A binder for this site on a gammaproteobacterial polymerase beta nucleotidyltransferase domain-containing protein has to satisfy two kinds of chemistry at once. A greasy helical patch lies beside strands and loops rich in carboxylates, which are costly to bury without partners. Our binder is a nanobody, numbered sequentially along its chain. All structures and all verdicts on binding come from computation, not experiment.

The target: MDIEEAATIVAKWAEQKKEISKVQFFGSRVKGTHTSESDLDVAIELVSNLDESGGLSIWMRSSDLWTEELNALLPCDVQAEWDDGENTDIINSGLLEARMLVYEKI

The starting nanobody: EVQLVESGGGLVQTGDSLRLSCAASGSLPGVRIQAWFRQAPGKQRELVARVNSLGRESYADFAKVRFTISRDTAKQTVYLQMSSLRPEDTAVYYCAVVKRKGPYWGQGTQVTVSS

Edits are always on the binder, and the residues they contact belong to the target. We begin with arginine 32 to proline, alanine 96 to methionine and arginine 100 to isoleucine. Arg32, in CDR1, pairs with the target's Asp84 and bonds to the Trp82 backbone. In CDR3, Ala96 rests on Met60, and Arg100 pairs with Asp41 and Glu81. Predicted binding drops sharply, and no reliable complex emerges. Lost salt bridges and crowding at Met60 could both contribute.

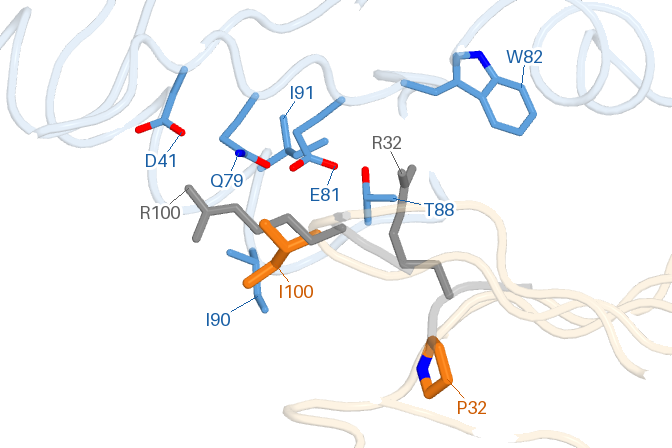
Arginine 100 to isoleucine and arginine 32 to proline, old side chains gray and new ones orange, with the target's Asp41, Glu81 and Trp82 in blue. Throughout, dashed lines are the polar contacts of just the one model drawn; only those that persist from model to model count as bonds in the text.

Returning to the start, we take arginine 32 to glutamine and proline 103 to alanine, giving up the Asp84 pair and a proline lying against Met60 and Asp64. Engagement will likely be enhanced, and this becomes the working design. Gln32 lies on the target's Thr88 and Ile90 and bonds to the Ile90 backbone, while Ala103 keeps Met60. The binder's Arg50 takes over Asp84, which may be why the arginine is dispensable.

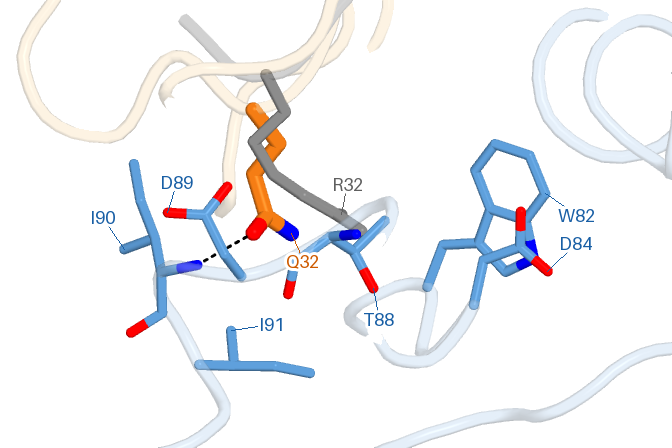
Arginine 32 to glutamine, near the target's Asp84, Thr88 and Ile90.

Next come glycine 30 to serine, serine 53 to proline and arginine 100 to glutamine. Gly30 grazes the target's Ile90, Ser53 hydrogen-bonds to Asp89, and Arg100 covers Glu81, Ile90 and Ile91. Modelled binding gets much worse, with no dependable pose. Proline lacks serine's hydroxyl and glutamine lacks arginine's reach, so either could be responsible.

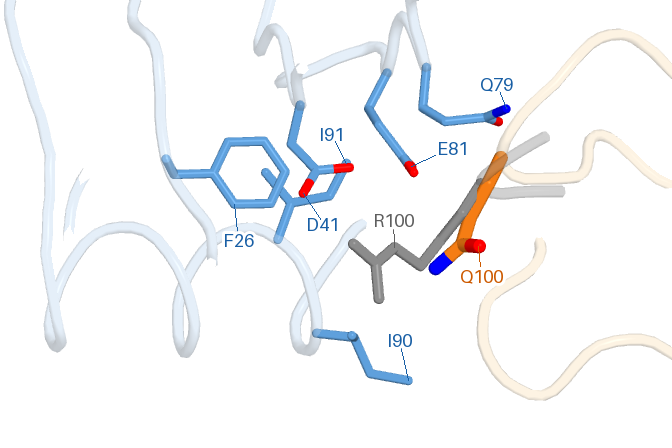
Arginine 100 to glutamine, near the target's Glu81, Ile90 and Ile91.

Glutamine 32 to serine, alanine 96 to isoleucine and arginine 100 to asparagine alter the contacts with the target's Ile90, Met60 and Glu81, respectively. The variant shows far poorer predicted binding and no settled placement. Two side chains shorten while a closely packed one grows, plausibly spoiling the fit.

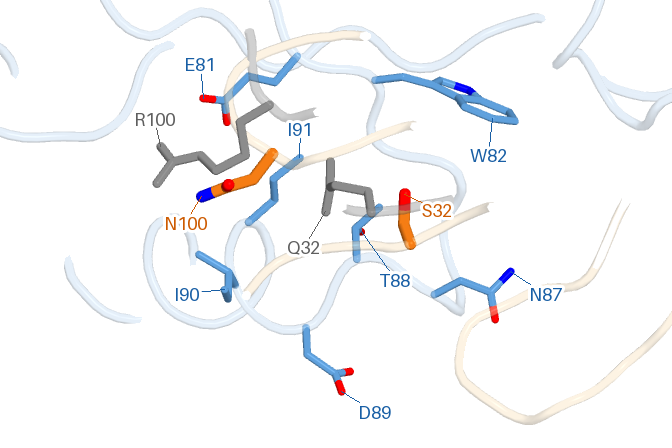
Arginine 100 to asparagine and glutamine 32 to serine, near the target's Glu81, Thr88 and Ile90.

Now we take isoleucine 33 to tryptophan and asparagine 52 to histidine. Ile33 sits on the target's Leu56 and Trp82, and Asn52 bonds to the Glu86 backbone. The pair seems to hurt computed binding. Both new rings bond to Asp84, but the binder's Gln32 abandons Thr88 and Ile90, apparently a poor trade.

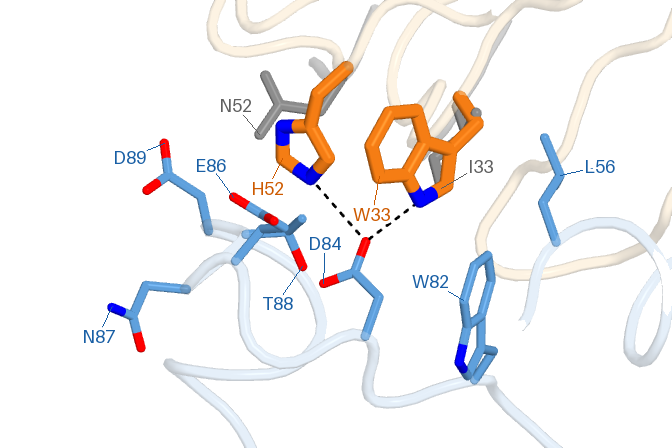
Isoleucine 33 to tryptophan and asparagine 52 to histidine, near the target's Trp82, Asp84 and Glu86.

Arginine 50 to tyrosine and arginine 56 to phenylalanine replace the CDR2 partners of the target's Asp84 and Glu86, while alanine 103 to glycine trims a contact with Met60. Predicted binding drops. Tyr50 finds Asn87, but Phe56 and Gly103 only skim the surface. Leaving acids without their counter-charges is a likely cost.

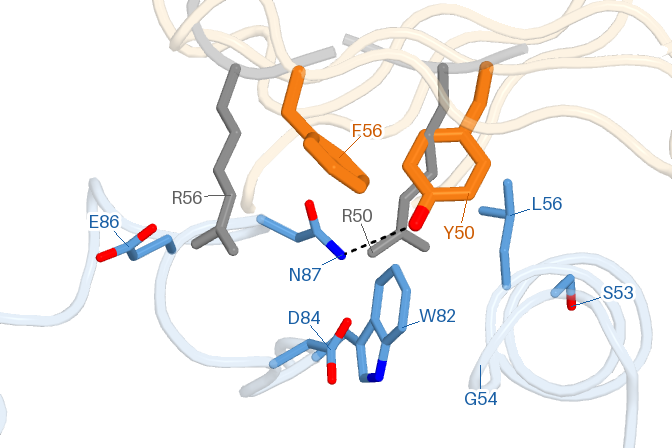
Arginine 50 to tyrosine and arginine 56 to phenylalanine, near the target's Asp84, Glu86 and Asn87.

With isoleucine 33 to threonine and valine 98 to leucine, we alter the residues lying on the target's Leu56 and Trp82, and on Trp59. Engagement will likely be badly impaired. Thr33 loses Trp82, though Leu98 now reaches it, and the binder's Glu46 approaches the target's Glu52. Thinner packing and charge repulsion may contribute, but hardly explain so large a loss.

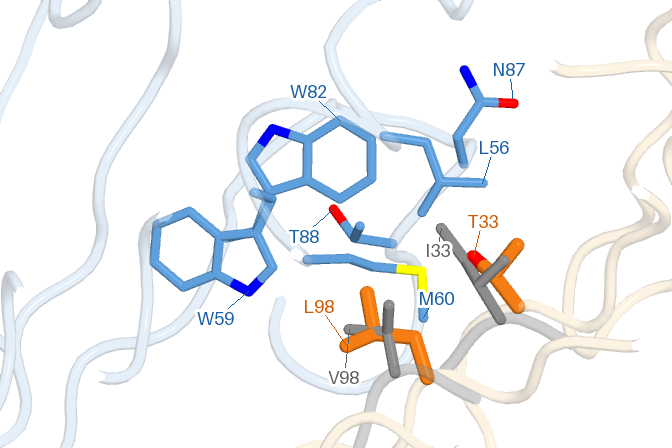
Valine 98 to leucine and isoleucine 33 to threonine, near the target's Leu56, Trp59 and Trp82.

Serine 53 to tyrosine, valine 98 to tryptophan and arginine 100 to threonine change the partners of the target's Asp89, Trp59 and Glu81. Modelled binding gets much worse, and the pose becomes uncertain. The rings may not fit, and threonine is probably too short to replace arginine.

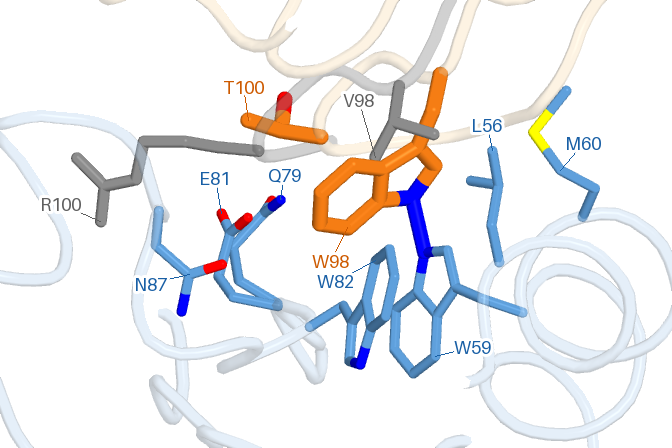
Arginine 100 to threonine and valine 98 to tryptophan, near the target's Trp59, Glu81 and Trp82.

Then come alanine 35 to valine, serine 53 to aspartate and arginine 100 to methionine. Ala35 just brushes the target's Leu56, while the others hold Asp89 and Glu81. This variant shows far poorer predicted binding, without a credible complex. An acid placed beside Asp89 is suspect, though the edits cannot be separated.

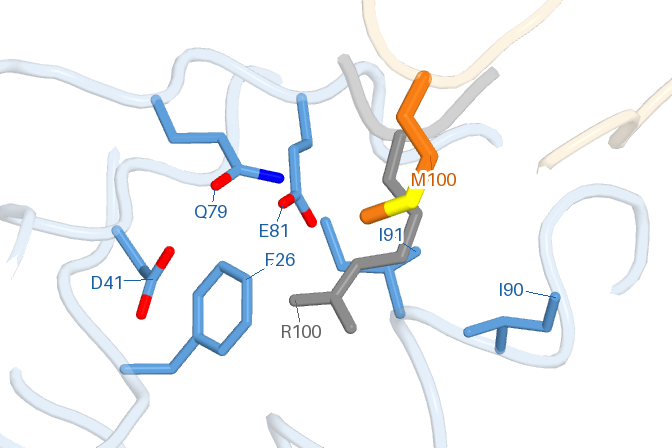
Arginine 100 to methionine, near the target's Asp41, Glu81 and Ile90.

We try leucine 54 to tyrosine, lysine 101 to arginine and tyrosine 104 to glycine. Leu54 rests on the target's Asp89, while Lys101 and Tyr104 only graze Gln79 and Met60. The set seems to help computed binding and becomes the working design. Arg101 pairs with Asp39, lies on Gln79 and bonds through its backbone to Glu81. Tyr54 stays on Asp89, and the binder's Gln32 adds backbone partners at Asp89 and Ile91. The new salt bridge is an attractive explanation, but the credit is shared.

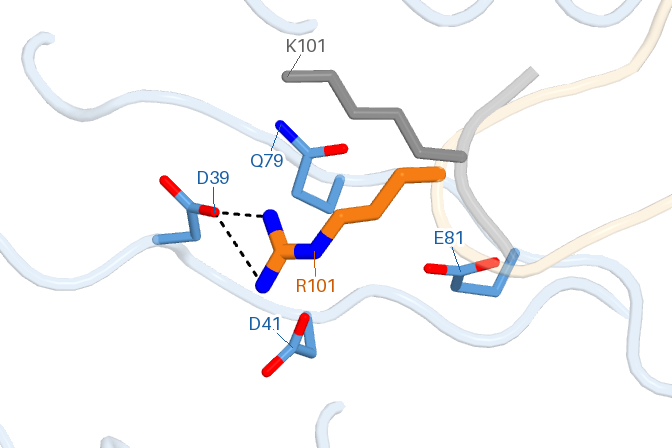
Lysine 101 to arginine, near the target's Asp39, Gln79 and Glu81.

Glutamine 32 to lysine replaces that backbone-bonding amide, and arginine 56 to lysine changes a residue now just brushing the target's Asn87. Predicted binding drops steeply. Lys32 bonds to the Trp82 backbone instead, and Lys56 pairs with Glu86, but CDR2 loses bonds to Asp84, Asn87 and Asp89. An amide both donates and accepts hydrogen bonds, which probably suits exposed backbone better than an amine does.

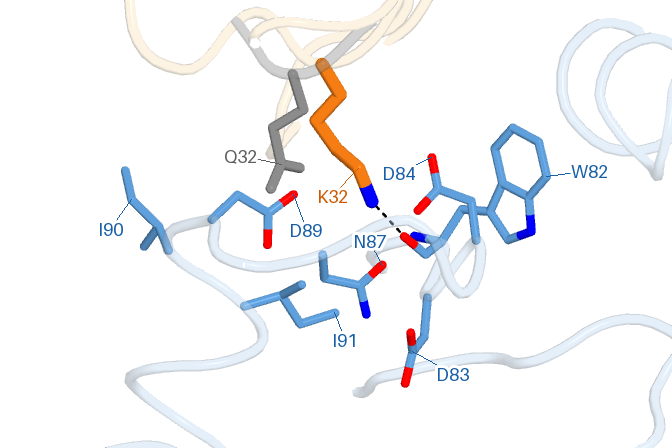
Glutamine 32 to lysine, near the target's Trp82, Asp89, Ile90 and Ile91.

Glutamine 34 to methionine and serine 58 to threonine involve residues with no lasting target contact, and glycine 104 to tyrosine restores a ring where glycine skims Met60. Engagement will likely be impaired. None gains a contact, while the binder's Gln32, Ile33 and Asn52 each lose some hold, so the effect looks indirect.

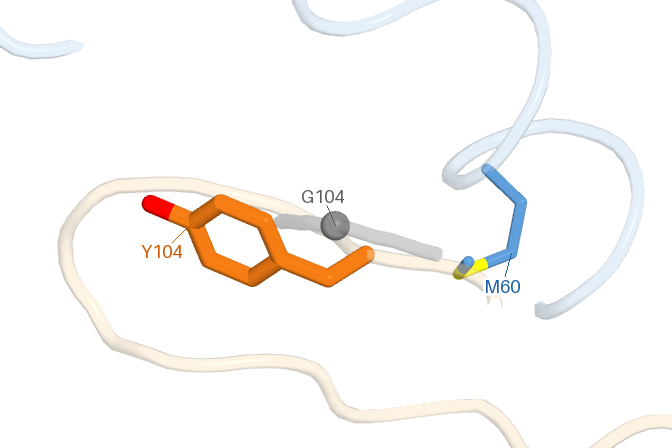
Glycine 104 to tyrosine, beside the target's Met60.

Arginine 56 to lysine returns, at the fringe of the target's Asn87, with alanine 96 to glutamine against Met60. Modelled binding gets much worse, with no trustworthy pose. Lys56 allowed a pose earlier, whereas every enlargement of Ala96 has accompanied its loss, suggesting little room there.

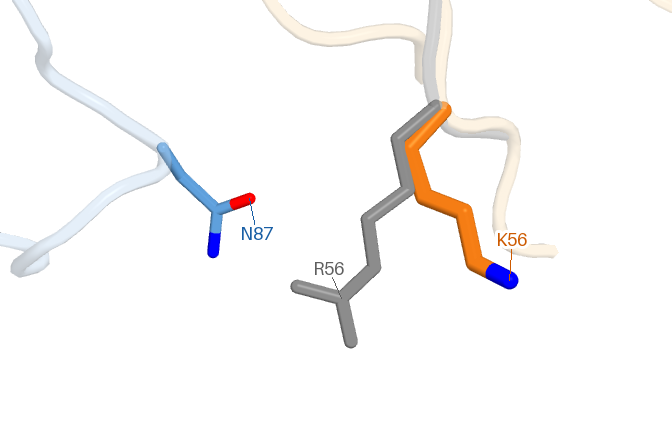
Arginine 56 to lysine, laid onto the earlier design's pose near the target's Asn87.

Glutamate 57 to lysine, away from any steady contact, is paired with glycine 104 to tyrosine at the edge of the target's Met60. The variant shows poorer predicted binding. Neither adds a contact, and links to Ile91, Trp82 and Asp41 disappear. Tyr104 is common to this setback and the earlier one, so it may shift CDR3 unfavorably.

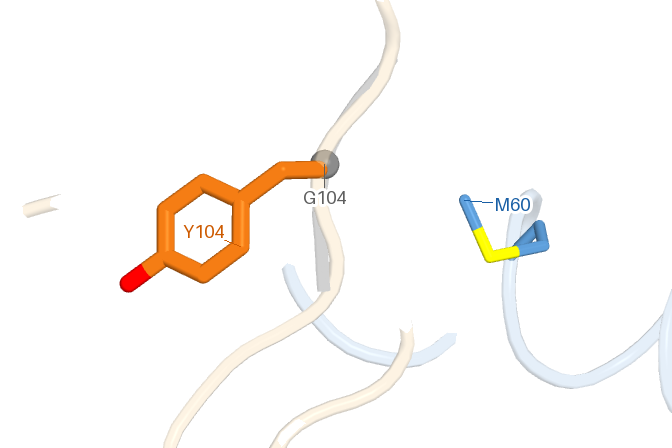
Glycine 104 to tyrosine, with the target's Met60.

Now proline 29 to glutamate and arginine 100 to tyrosine join glycine 104 to tyrosine. Pro29 has no steady partner, Gly104 skims Met60, and Arg100 pairs with the target's Asp41 and Glu81. Together they seem not to matter for computed binding, and the working design stands. Tyr100 still covers Glu81, Ile90 and Ile91, while the binder's Arg101 picks up Asp41. A broad ring evidently can serve here, at least with an arginine next door, and may offset a cost from Tyr104.

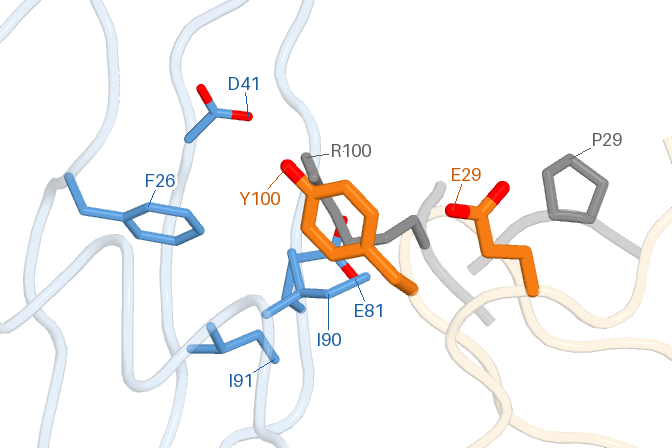
Arginine 100 to tyrosine and proline 29 to glutamate, with the target's Asp41, Glu81, Ile90 and Ile91.

Asparagine 52 to histidine, tyrosine 54 to asparagine and glycine 104 to tryptophan alter a hydrogen bond to the target's Asn87, packing on Asp89 and a glancing touch on Met60. Predicted binding drops sharply. His52 touches Asn87 without bonding, Asn54 leaves Asp89, and Trp104 gains nothing. A loosened CDR2 is probably part of the loss.

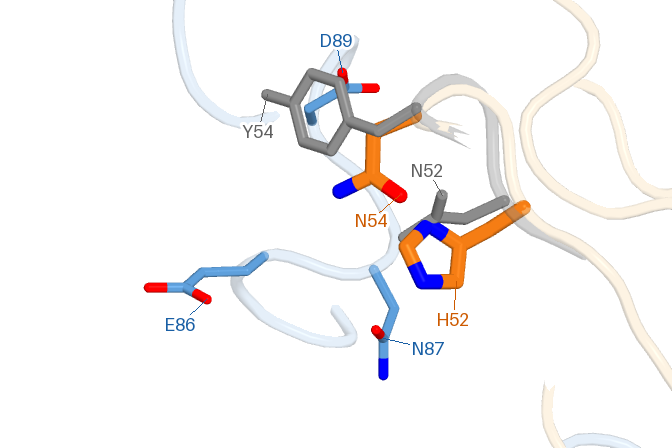
Asparagine 52 to histidine and tyrosine 54 to asparagine, near the target's Glu86, Asn87 and Asp89.

Asparagine 52 to aspartate and tyrosine 54 to glutamine revisit those partners of Asn87 and Asp89, alongside valine 98 to arginine on the target's Trp59 and Trp82. Engagement will likely be severely impaired. Asp52 faces the like-charged Glu86, and Gln54 loses contact. Arg98 reaches Asp84 but leaves Trp59, and the binder's Gln32 is displaced. One new salt bridge apparently cannot repay all this.

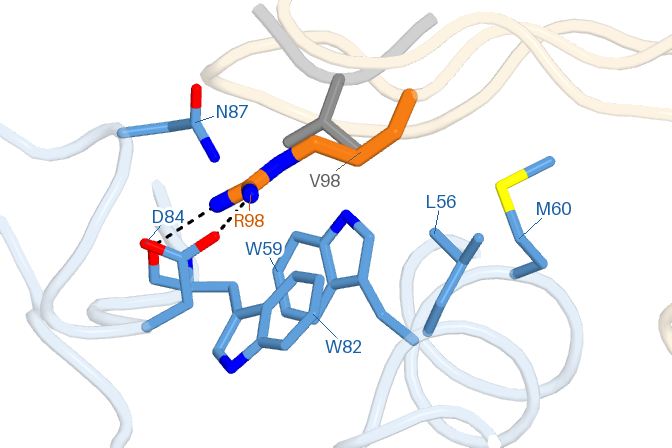
Valine 98 to arginine, near the target's Trp59, Trp82 and Asp84.

Glycine 30 to glutamate and arginine 56 to tyrosine change residues that graze the target's Ile90 and Asn87, while arginine 101 to tyrosine replaces the partner of Asp39. Modelled binding gets worse. Glu30 settles on Ile90, Tyr56 stays peripheral, and Tyr101 keeps Gln79 and Glu81 but forfeits the salt bridge. Making the binder more negative probably suits this acidic surface poorly.

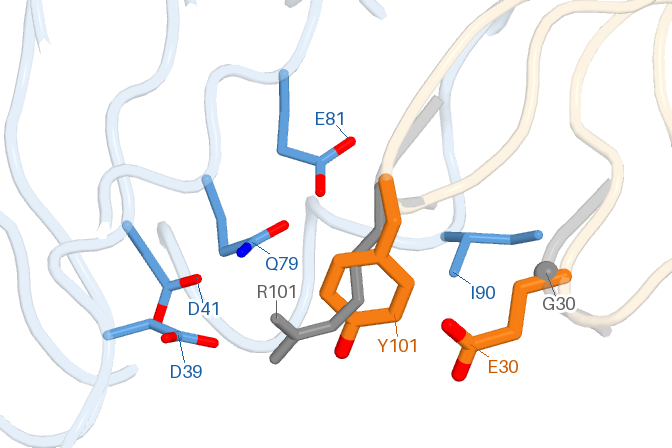
Arginine 101 to tyrosine and glycine 30 to glutamate, near the target's Asp39, Gln79 and Ile90.

Glutamine 34 to methionine and glutamate 57 to lysine, both without steady contacts, are combined with arginine 100 to tyrosine at the target's Asp41 and Glu81. The variant shows better predicted binding, and we keep it. Tyr100 covers Glu81, Ile90 and Ile91, and the binder's Arg101 serves both Asp39 and Asp41. Met34 and Lys57 still make no steady contact, so their share is unclear. Each edit appeared earlier alongside Tyr104 without gain, which suggests that Gly104 matters.

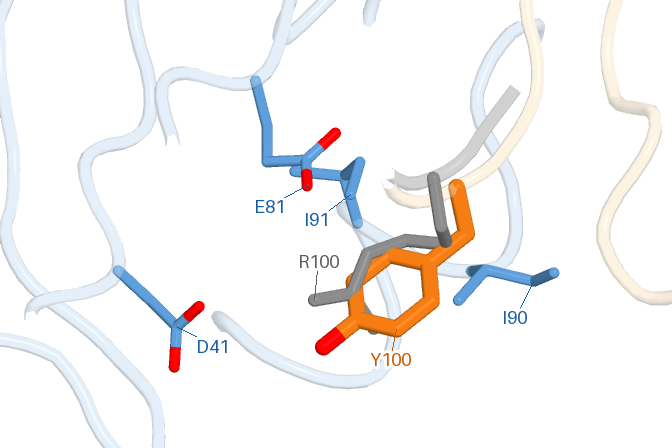
Arginine 100 to tyrosine, near the target's Asp41, Glu81, Ile90 and Ile91.

This is the best design of the run, with a confidently modelled interface and predicted binding far above the start: EVQLVESGGGLVQTGDSLRLSCAASGSLPGVQIMAWFRQAPGKQRELVARVNSYGRKSYADFAKVRFTISRDTAKQTVYLQMSSLRPEDTAVYYCAVVKYRGAGWGQGTQVTVSS

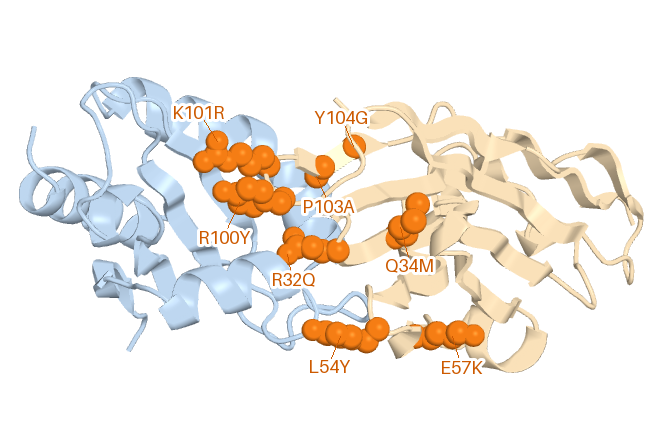
The final complex, target pale blue and binder pale orange, with side chains that differ from the start as orange spheres.

On the target's greasy patch of Leu56, Trp59, Met60 and Trp82, the predictions favor retaining the binder's Ile33, Val98 and framework Phe37 and Trp105, with small residues at 96, 103 and 104. Along the stretch from Asn87 to Ile91, they favor amides at binder positions 32 and 52, serine at 53, and broad side chains such as tyrosine at 54 and 100. The target's acids are best met by arginines at binder position 101 for Asp39 and Asp41, at 50 for Asp84, and probably at 56 for Glu86. With the caution that edits always came in groups, the predictions argue against bulk at 96, acids at 52 or 53, shorter nonaromatic residues at 100, and anything that pulls Gln32 off the target's backbone.